Designing a minibinder against a reverse transcriptase-like protein

The target is a reverse transcriptase-like protein from Bacteria candidate phyla.

Target sequence: MVLYTDGGARGNPGPAAVGAVAYDAAGKELFRLSKYIGETTNNVAEYRAVVVGLEALKKRLGLRKTKEAEVEVRLDSELVARQLNGAYQVKEEHLWPWFMRVHNLRVAMFPRLCFTHIPRAQNAQADALVNAALDAQDAVGR

Starting binder: HHHHFTPEDLKKKKEAKKLLAELLKLVEKILKFLEEKGASEELKNVFKEAKEVVKNLQKEIKEVKPDDLDLVVKQVHIRAKALYQWVELQ

Computed backbone of the complex, before any changes:
């Protein structure tokens, strides 16, 4: 199954949101979500999108199916994908709670998890969800 | 896939158990350090969760079947790499 994630901020730091879309092995949509997450950086928003997406997938599938599922997380942040794959070190202290939460979920719940960097054009649905959450929050704050 | 452990499998399992014992001691030291420094509740909570993950891996490795051994050992090394990376940056 495939989980698309995106996170972004308007400003760095600035108002930020996460978006995620999940598909089963047959290509059927399991869920989509968008969520305003307050003020933070782009990189923190990208990590939070992965955490929120995996938590939603766990809730949808339940513990047993989550442990058996082959899950590919697709994200358009090369930096975050490489950090989660172990190719780059995580040096920024603000990322560590989120980096560790992803690995806690991975080790505990998703033993068959991988992370794939994809071009931004292939992440359009998750990107649209981020923008929708940011637009909705901007309207509220006006 | 074999229904019993090969000699290589038994070596991997023994090394994973030893590493998990070391990781448990390490995460406990990290938690003590974070409490003494007054670290954020968010950071302390993720390391408390990491400790529970190590404890669960200790249970899993004891009961692991030969076909699942490589998967569990992989999870142990992912956990180790993350904890060691954090320590290196302190």
């Amino acid at each position: 199954m495939v989980l698309y994630t995106d996170g972004g901020a308007r400003g760095n730091p600035g108002p930020a949101a996460v978006g995620a879309v999940a598909y089963d092995a047959a290509g059927k949509e399991l869920f989509r979500l968008s969520k305003y997450i307050g003020e933070t950086t782009n990189n923190v928003a990208e990590y939070r999108a992965v955490v929120v997406g995996l938590e939603a997938l766990k809730k949808r599938l339940g513990l047993r199916k989550t442990k058996e599922a082959e899950v590919e997380v697709r994200l358009d942040s090369e930096l975050v994908a490489r950090q989660l794959n172990g190719a780059y070190q995580v040096k920024e202290e603000h990322l560590w709670p989120w980096f560790m939460r992803v690995h806690n979920l991975r080790v505990a719940m998703f033993p068959r998890l991988c992370f794939t960097h994809i071009p931004r054009a292939q992440n359009a649905q998750a990107d649209a969800l981020v923008n929708a959450a940011l637009d909705a929050q901007d309207a509220v704050g006006r | 896939h074999h229904h019993h452990f090969t000699p290589e499998d038994l070596k991997k399992k023994k090394e994973a158990k030893k590493l998990l014992a070391e990781l448990l001691k390490l995460v406990e030291k990290i938690l003590k350090f974070l409490e003494e420094k007054g670290a954020s509740e968010e950071l302390k909570n993720v390391f408390k969760e990491a400790k529970e993950v190590v404890k669960n891996l200790q249970k899993e490795i004891k009961e692991v079947k030969p076909d699942d051994l490589d998967l569990v050992v992989k999870q142990v090394h992912i956990r180790a790499k993350a904890l060691y990376q954090w320590v290196e940056l302190q």

Every structure and every change in binding described here comes from computation rather than measurement.

1. Problem: What do V46->H in binder helix 2 and Q85->W in helix 3 do together? Solution: Predicted binding is far weaker, so the starting design remains the current lead. V46 nestles against target P97, M100 and R101, while Q85 touches target Q89 and W96 and hydrogen-bonds to the V90 backbone. Rings may crowd these sites, but the variant cannot be placed reliably.

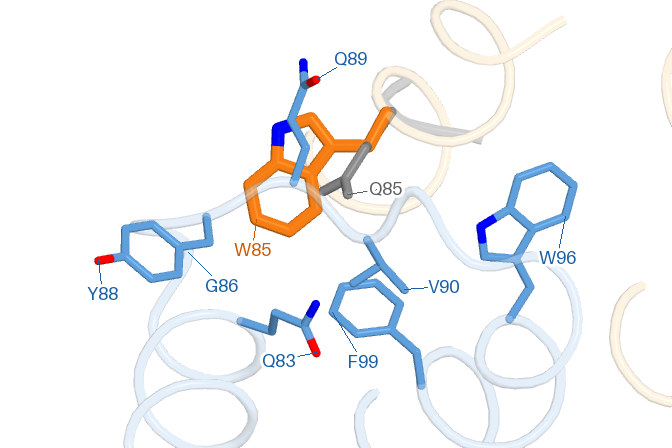
Q85->W near target Q89, V90 and W96, with the old side chain gray, the new one orange and target residues blue. Each close-up shows one of several predicted models, with close polar atoms joined by dashes; the discussion ignores those that don't recur across predictions.

2. Problem: How does helix 2 take E49->Y and L57->Y? Solution: The variant ranks far lower and is dropped. Originally, E49 hydrogen-bonds to target N104 and L57 rests on target V107. Tyrosine may be too bulky, though without a dependable model of the complex neither mutation can be singled out.

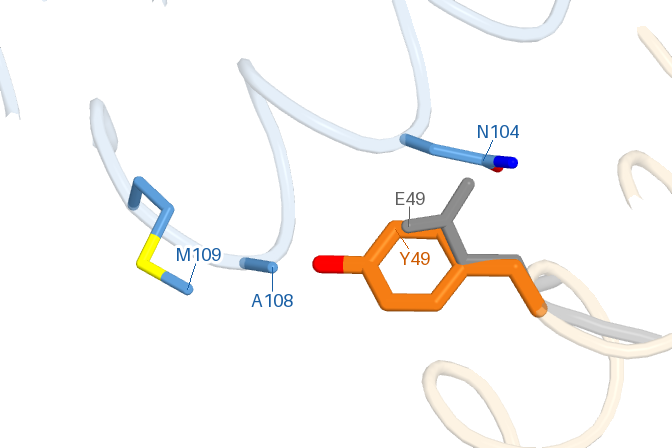
E49->Y beside target N104, A108 and M109.

3. Problem: What if R79->E reverses a charge in helix 3? Solution: Predicted affinity increases, and this becomes the current lead. Arginine's hydrogen bonds to target N104 and the H103 backbone give way to glutamate lying against target M100. Binder V46, F47 and A82 gain contact with target W96, although others loosen around target P97. The shorter side chain may let the helices settle differently.

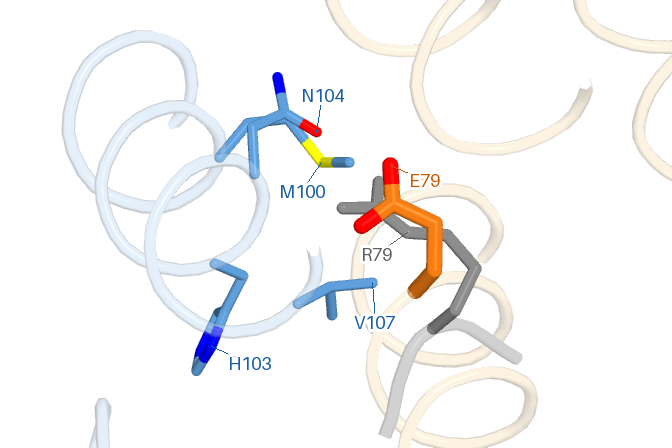
R79->E among target M100, H103, N104 and V107.

4. Problem: What follows from Q75->E in helix 3? Solution: It comes out behind in the prediction and is discarded. Glutamate still touches target V107 but loses target P111 and the hydrogen bond to the R106 backbone. A likely reason is that glutamine can donate a hydrogen bond to a backbone carbonyl, whereas charged glutamate cannot.

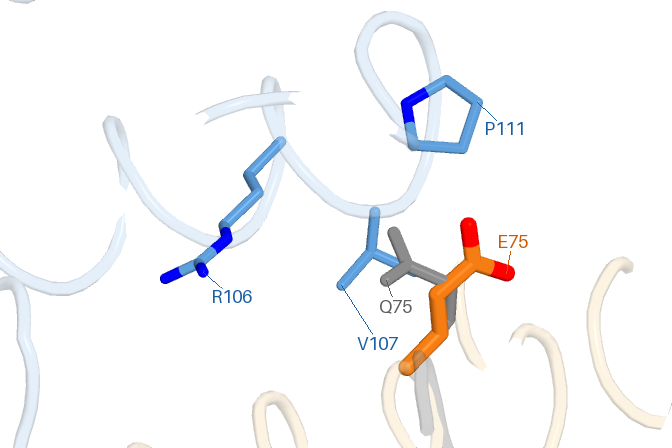
Q75->E beside target R106, V107 and P111.

5. Problem: How does A82->L in helix 3 fare? Solution: It is predicted to be harmless, but is not kept. Like alanine, leucine touches target F99, M100 and H103, and it trades a backbone hydrogen bond with target W96 for packing. Gains and losses nearby may cancel.

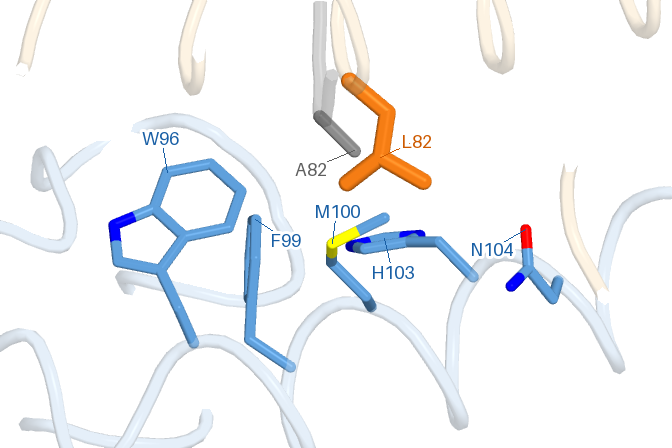
A82->L among target W96, F99, M100 and H103.

6. Problem: And V46->W in helix 2? Solution: Predicted affinity falls sharply, so valine stays. Tryptophan retains target P97 and R101 but loses W96 and M100, and binder E79 also parts from target M100. The large ring probably props the surfaces apart where compact valine fits.

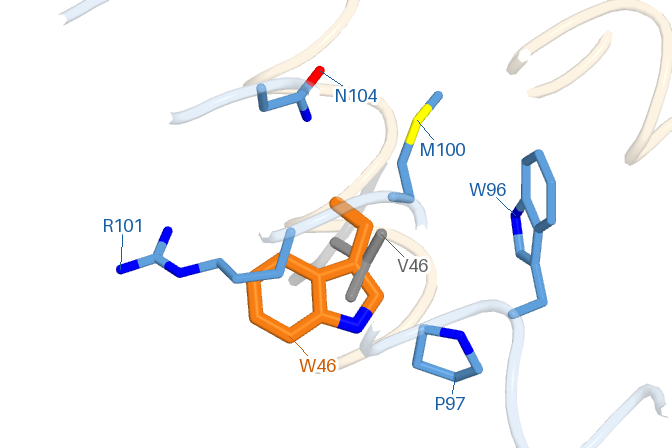
V46->W beside target W96, P97, M100 and R101.

7. Problem: What happens with W86->F and L89->N at the end of helix 3? Solution: The variant ranks higher and becomes the current lead. Both new residues still touch target W96, though position 89 lets go of target K91 and E93. Binder E42 and L43 regain target P97, and binder K74 no longer sits near the like-charged target R106. A less bulky helix end may seat better, but neither mutation is tested alone.

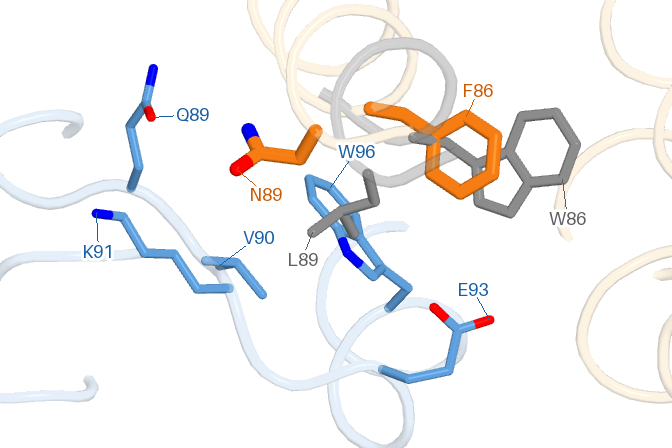
W86->F and L89->N near target K91, E93 and W96.

8. Problem: Suppose L43->N in helix 2 accompanies Q85->W in helix 3? Solution: Predicted binding is much weaker, and the current lead stands. L43 covers target W96 and P97, while asparagine finds no lasting partner. Tryptophan at 85 keeps target W96 but loses Q89 and the V90 backbone bond. Lost hydrophobic packing, lost hydrogen bonding or both could be responsible.

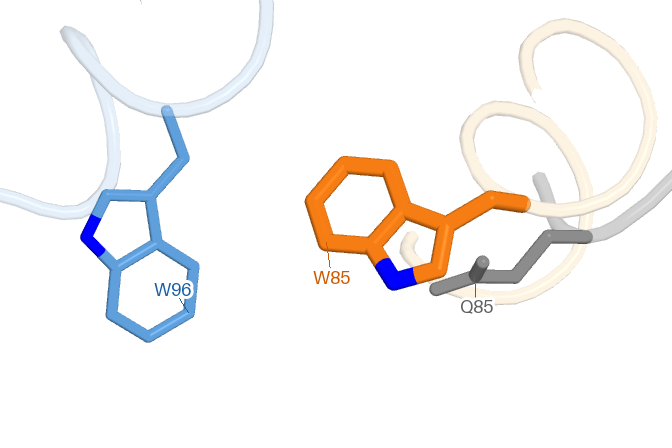
Q85->W beside target W96, with the old binder laid onto the new pose.

9. Problem: Does V53->I in helix 2 matter? Solution: The rank is essentially unchanged, and valine is retained. Isoleucine adds target A108 to its neighbours N104 and V107. Perhaps offsetting that, binder L57 leaves target V107 and binder Q75 loses its bond to the target R106 backbone.

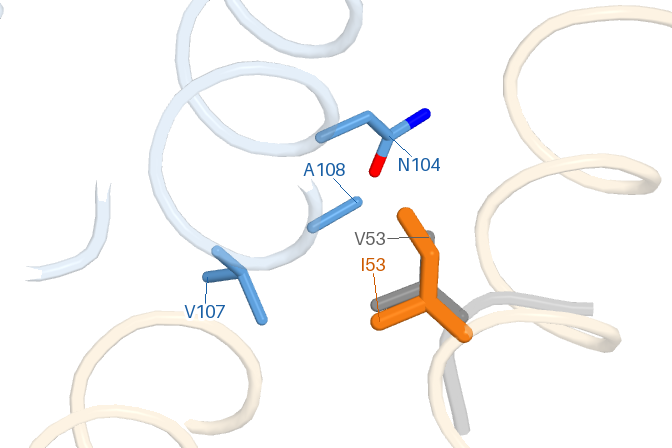
V53->I beside target N104, V107 and A108.

10. Problem: What about A82->V in helix 3? Solution: Predicted affinity holds level, leaving the current lead in place. Valine reaches target F99 as well as M100 and H103, while binder N89 swaps target W96 for a hydrogen bond to the V90 backbone. As with leucine, extra hydrophobic bulk seems to fit without paying off.

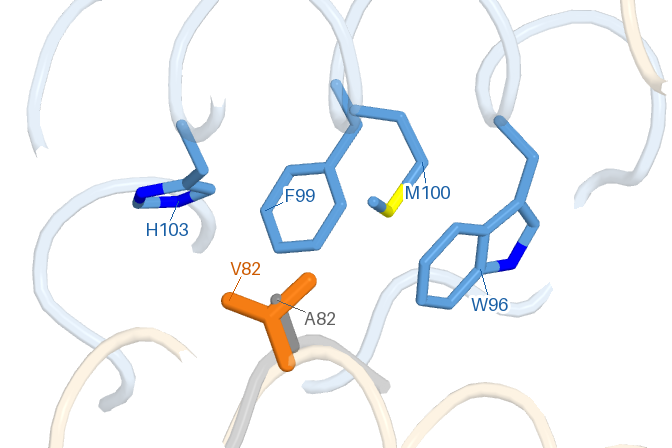
A82->V among target F99, M100 and H103.

11. Problem: How does helix 3 respond to I78->K with F86->P? Solution: The pair is predicted to be very harmful and is rejected. I78 lies against target R106 and V107, and F86 against target W96, but the variant has no trustworthy bound structure. Lysine might repel the arginine, and proline both removes an aromatic ring and tends to break helices.

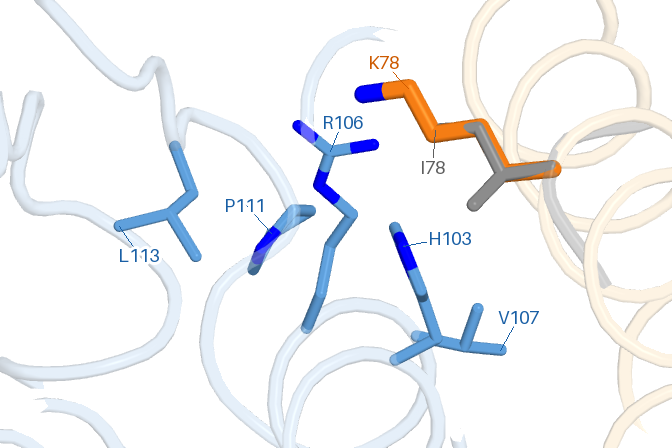
I78->K near target H103, R106 and V107.

12. Problem: What comes of combining V53->I and A82->V across the two helices? Solution: The prediction is about even, and neither is carried forward. The added contacts with target A108 and F99 both reappear, while binder E79 loses target V107. Touching more of the target need not raise predicted affinity.

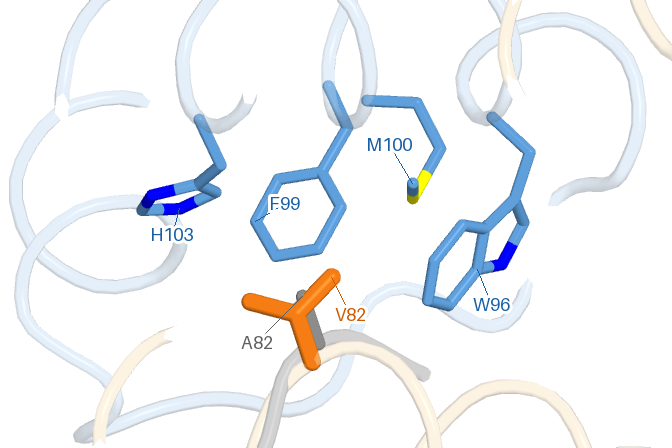
A82->V with target W96, F99, M100 and H103.

13. Problem: What does Q85->F in helix 3 do alone? Solution: It ranks far lower, so glutamine stays. Phenylalanine moves to target G86 and F99, abandoning Q89, W96 and the V90 backbone bond. Together with both tryptophan variants, this suggests that an aromatic ring does not fit glutamine's place.

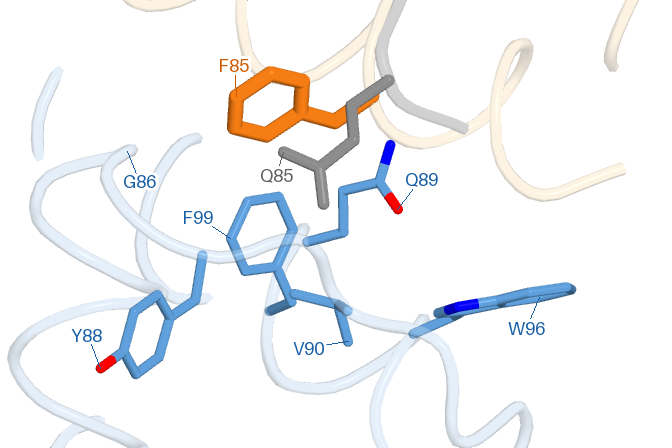
Q85->F among target G86, Q89, V90, W96 and F99.

14. Problem: Where do E49->D and A50->N in helix 2 take us? Solution: The variant comes out ahead in the prediction and is now the current lead. Alanine only grazes target M100 and N104, whereas asparagine presses on the first and hydrogen-bonds to the second. Position 49 stays peripheral, and binder E79 and N89 gain hydrogen bonds to target H103 and the V90 backbone, respectively. The amide pairing at 50 is a plausible cause, though no variant isolates it.

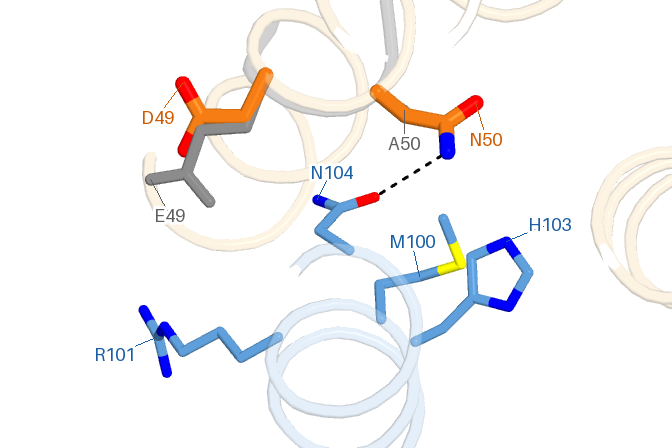
E49->D and A50->N near target M100, R101 and N104.

15. Problem: What is the effect of N50->Y in helix 2? Solution: Predicted binding weakens greatly, and asparagine is kept. No reliable complex emerges, so we can only infer that tyrosine overfills the space beside target M100 and cannot reproduce the bond to target N104.

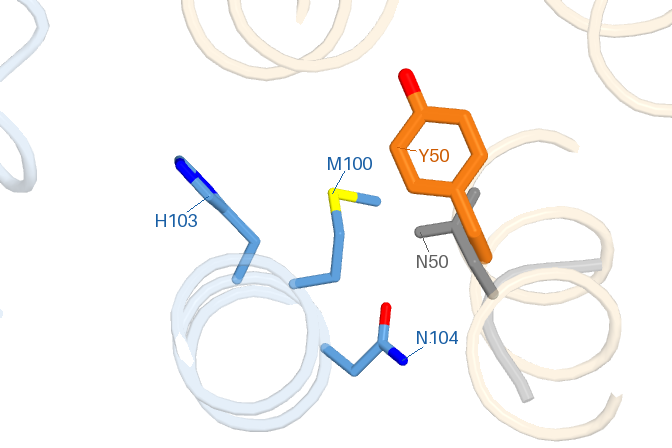
N50->Y beside target M100, H103 and N104.

16. Problem: How do Q75->W and I78->H in helix 3 compare with the current lead? Solution: Predicted affinity decreases, and both are dropped. Tryptophan lies against target R106, V107 and P111 and bonds to the P111 backbone, but forfeits glutamine's bonds to the R106 and V107 backbone. Histidine merely brushes target R106, where isoleucine packs. Either loss could matter.

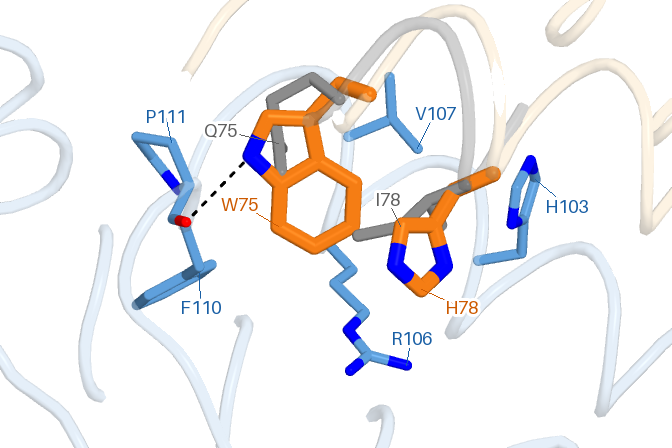
Q75->W and I78->H near target R106, V107 and P111.

17. Problem: What of E60->D in helix 2 with Q85->L in helix 3? Solution: The variant ranks about the same and is not adopted. The shorter aspartate loses the salt bridge to target K67. Leucine gives up the target V90 bond but keeps target Q89 and W96, adding a backbone hydrogen bond with Q89. Fit may therefore matter more than polarity at 85.

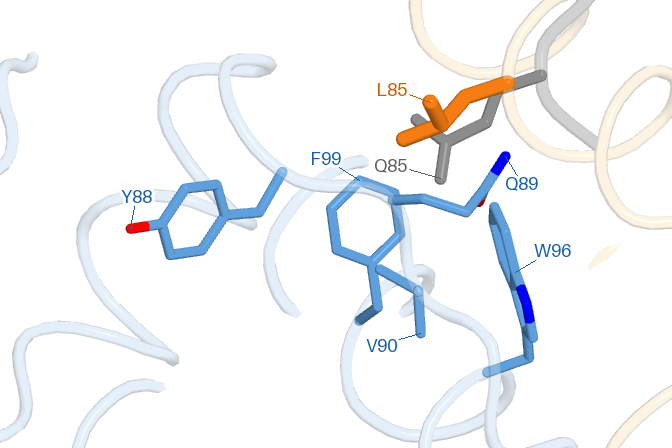
Q85->L beside target Q89, V90 and W96.

The best design overall is variant 14, which ranks far above the start and carries E49->D, A50->N, R79->E, W86->F and L89->N.

Final sequence: HHHHFTPEDLKKKKEAKKLLAELLKLVEKILKFLEEKGASEELKNVFKDNKEVVKNLQKEIKEVKPDDLDLVVKQVHIEAKALYQFVENQ

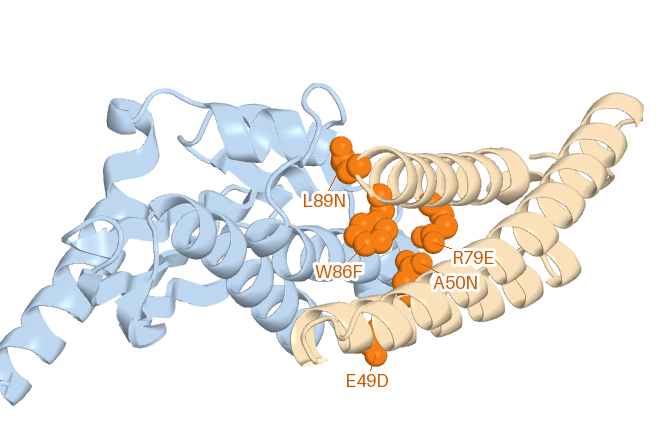
The final complex, with the target pale blue, the binder pale orange and side chains that differ from the start as orange spheres.

The predictions favor a binder that lays helices 2 and 3 along the target helix carrying W96 to V107. On helix 2, they favor hydrophobic L43, V46 and F47 over the target's W96, P97 and M100 patch, valine or isoleucine at 53 against target V107, and a small amide at 50 facing target N104. On helix 3, they favor glutamine at 75 for the target backbone, isoleucine at 78 against target R106, glutamate over arginine at 79, glutamine or leucine at 85, and F86 paired with N89 near target W96.

Extra aliphatic bulk at binder positions 53 and 82 brings no predicted gain, and the salt bridge from 60 appears dispensable. The clearest things to avoid are large aromatics at 46, 50 and 85 and glutamate at 75. On the less certain evidence of paired mutations, the predictions also disfavor asparagine at 43, tyrosines at 49 and 57, tryptophan at 75, lysine or histidine at 78, and proline at 86.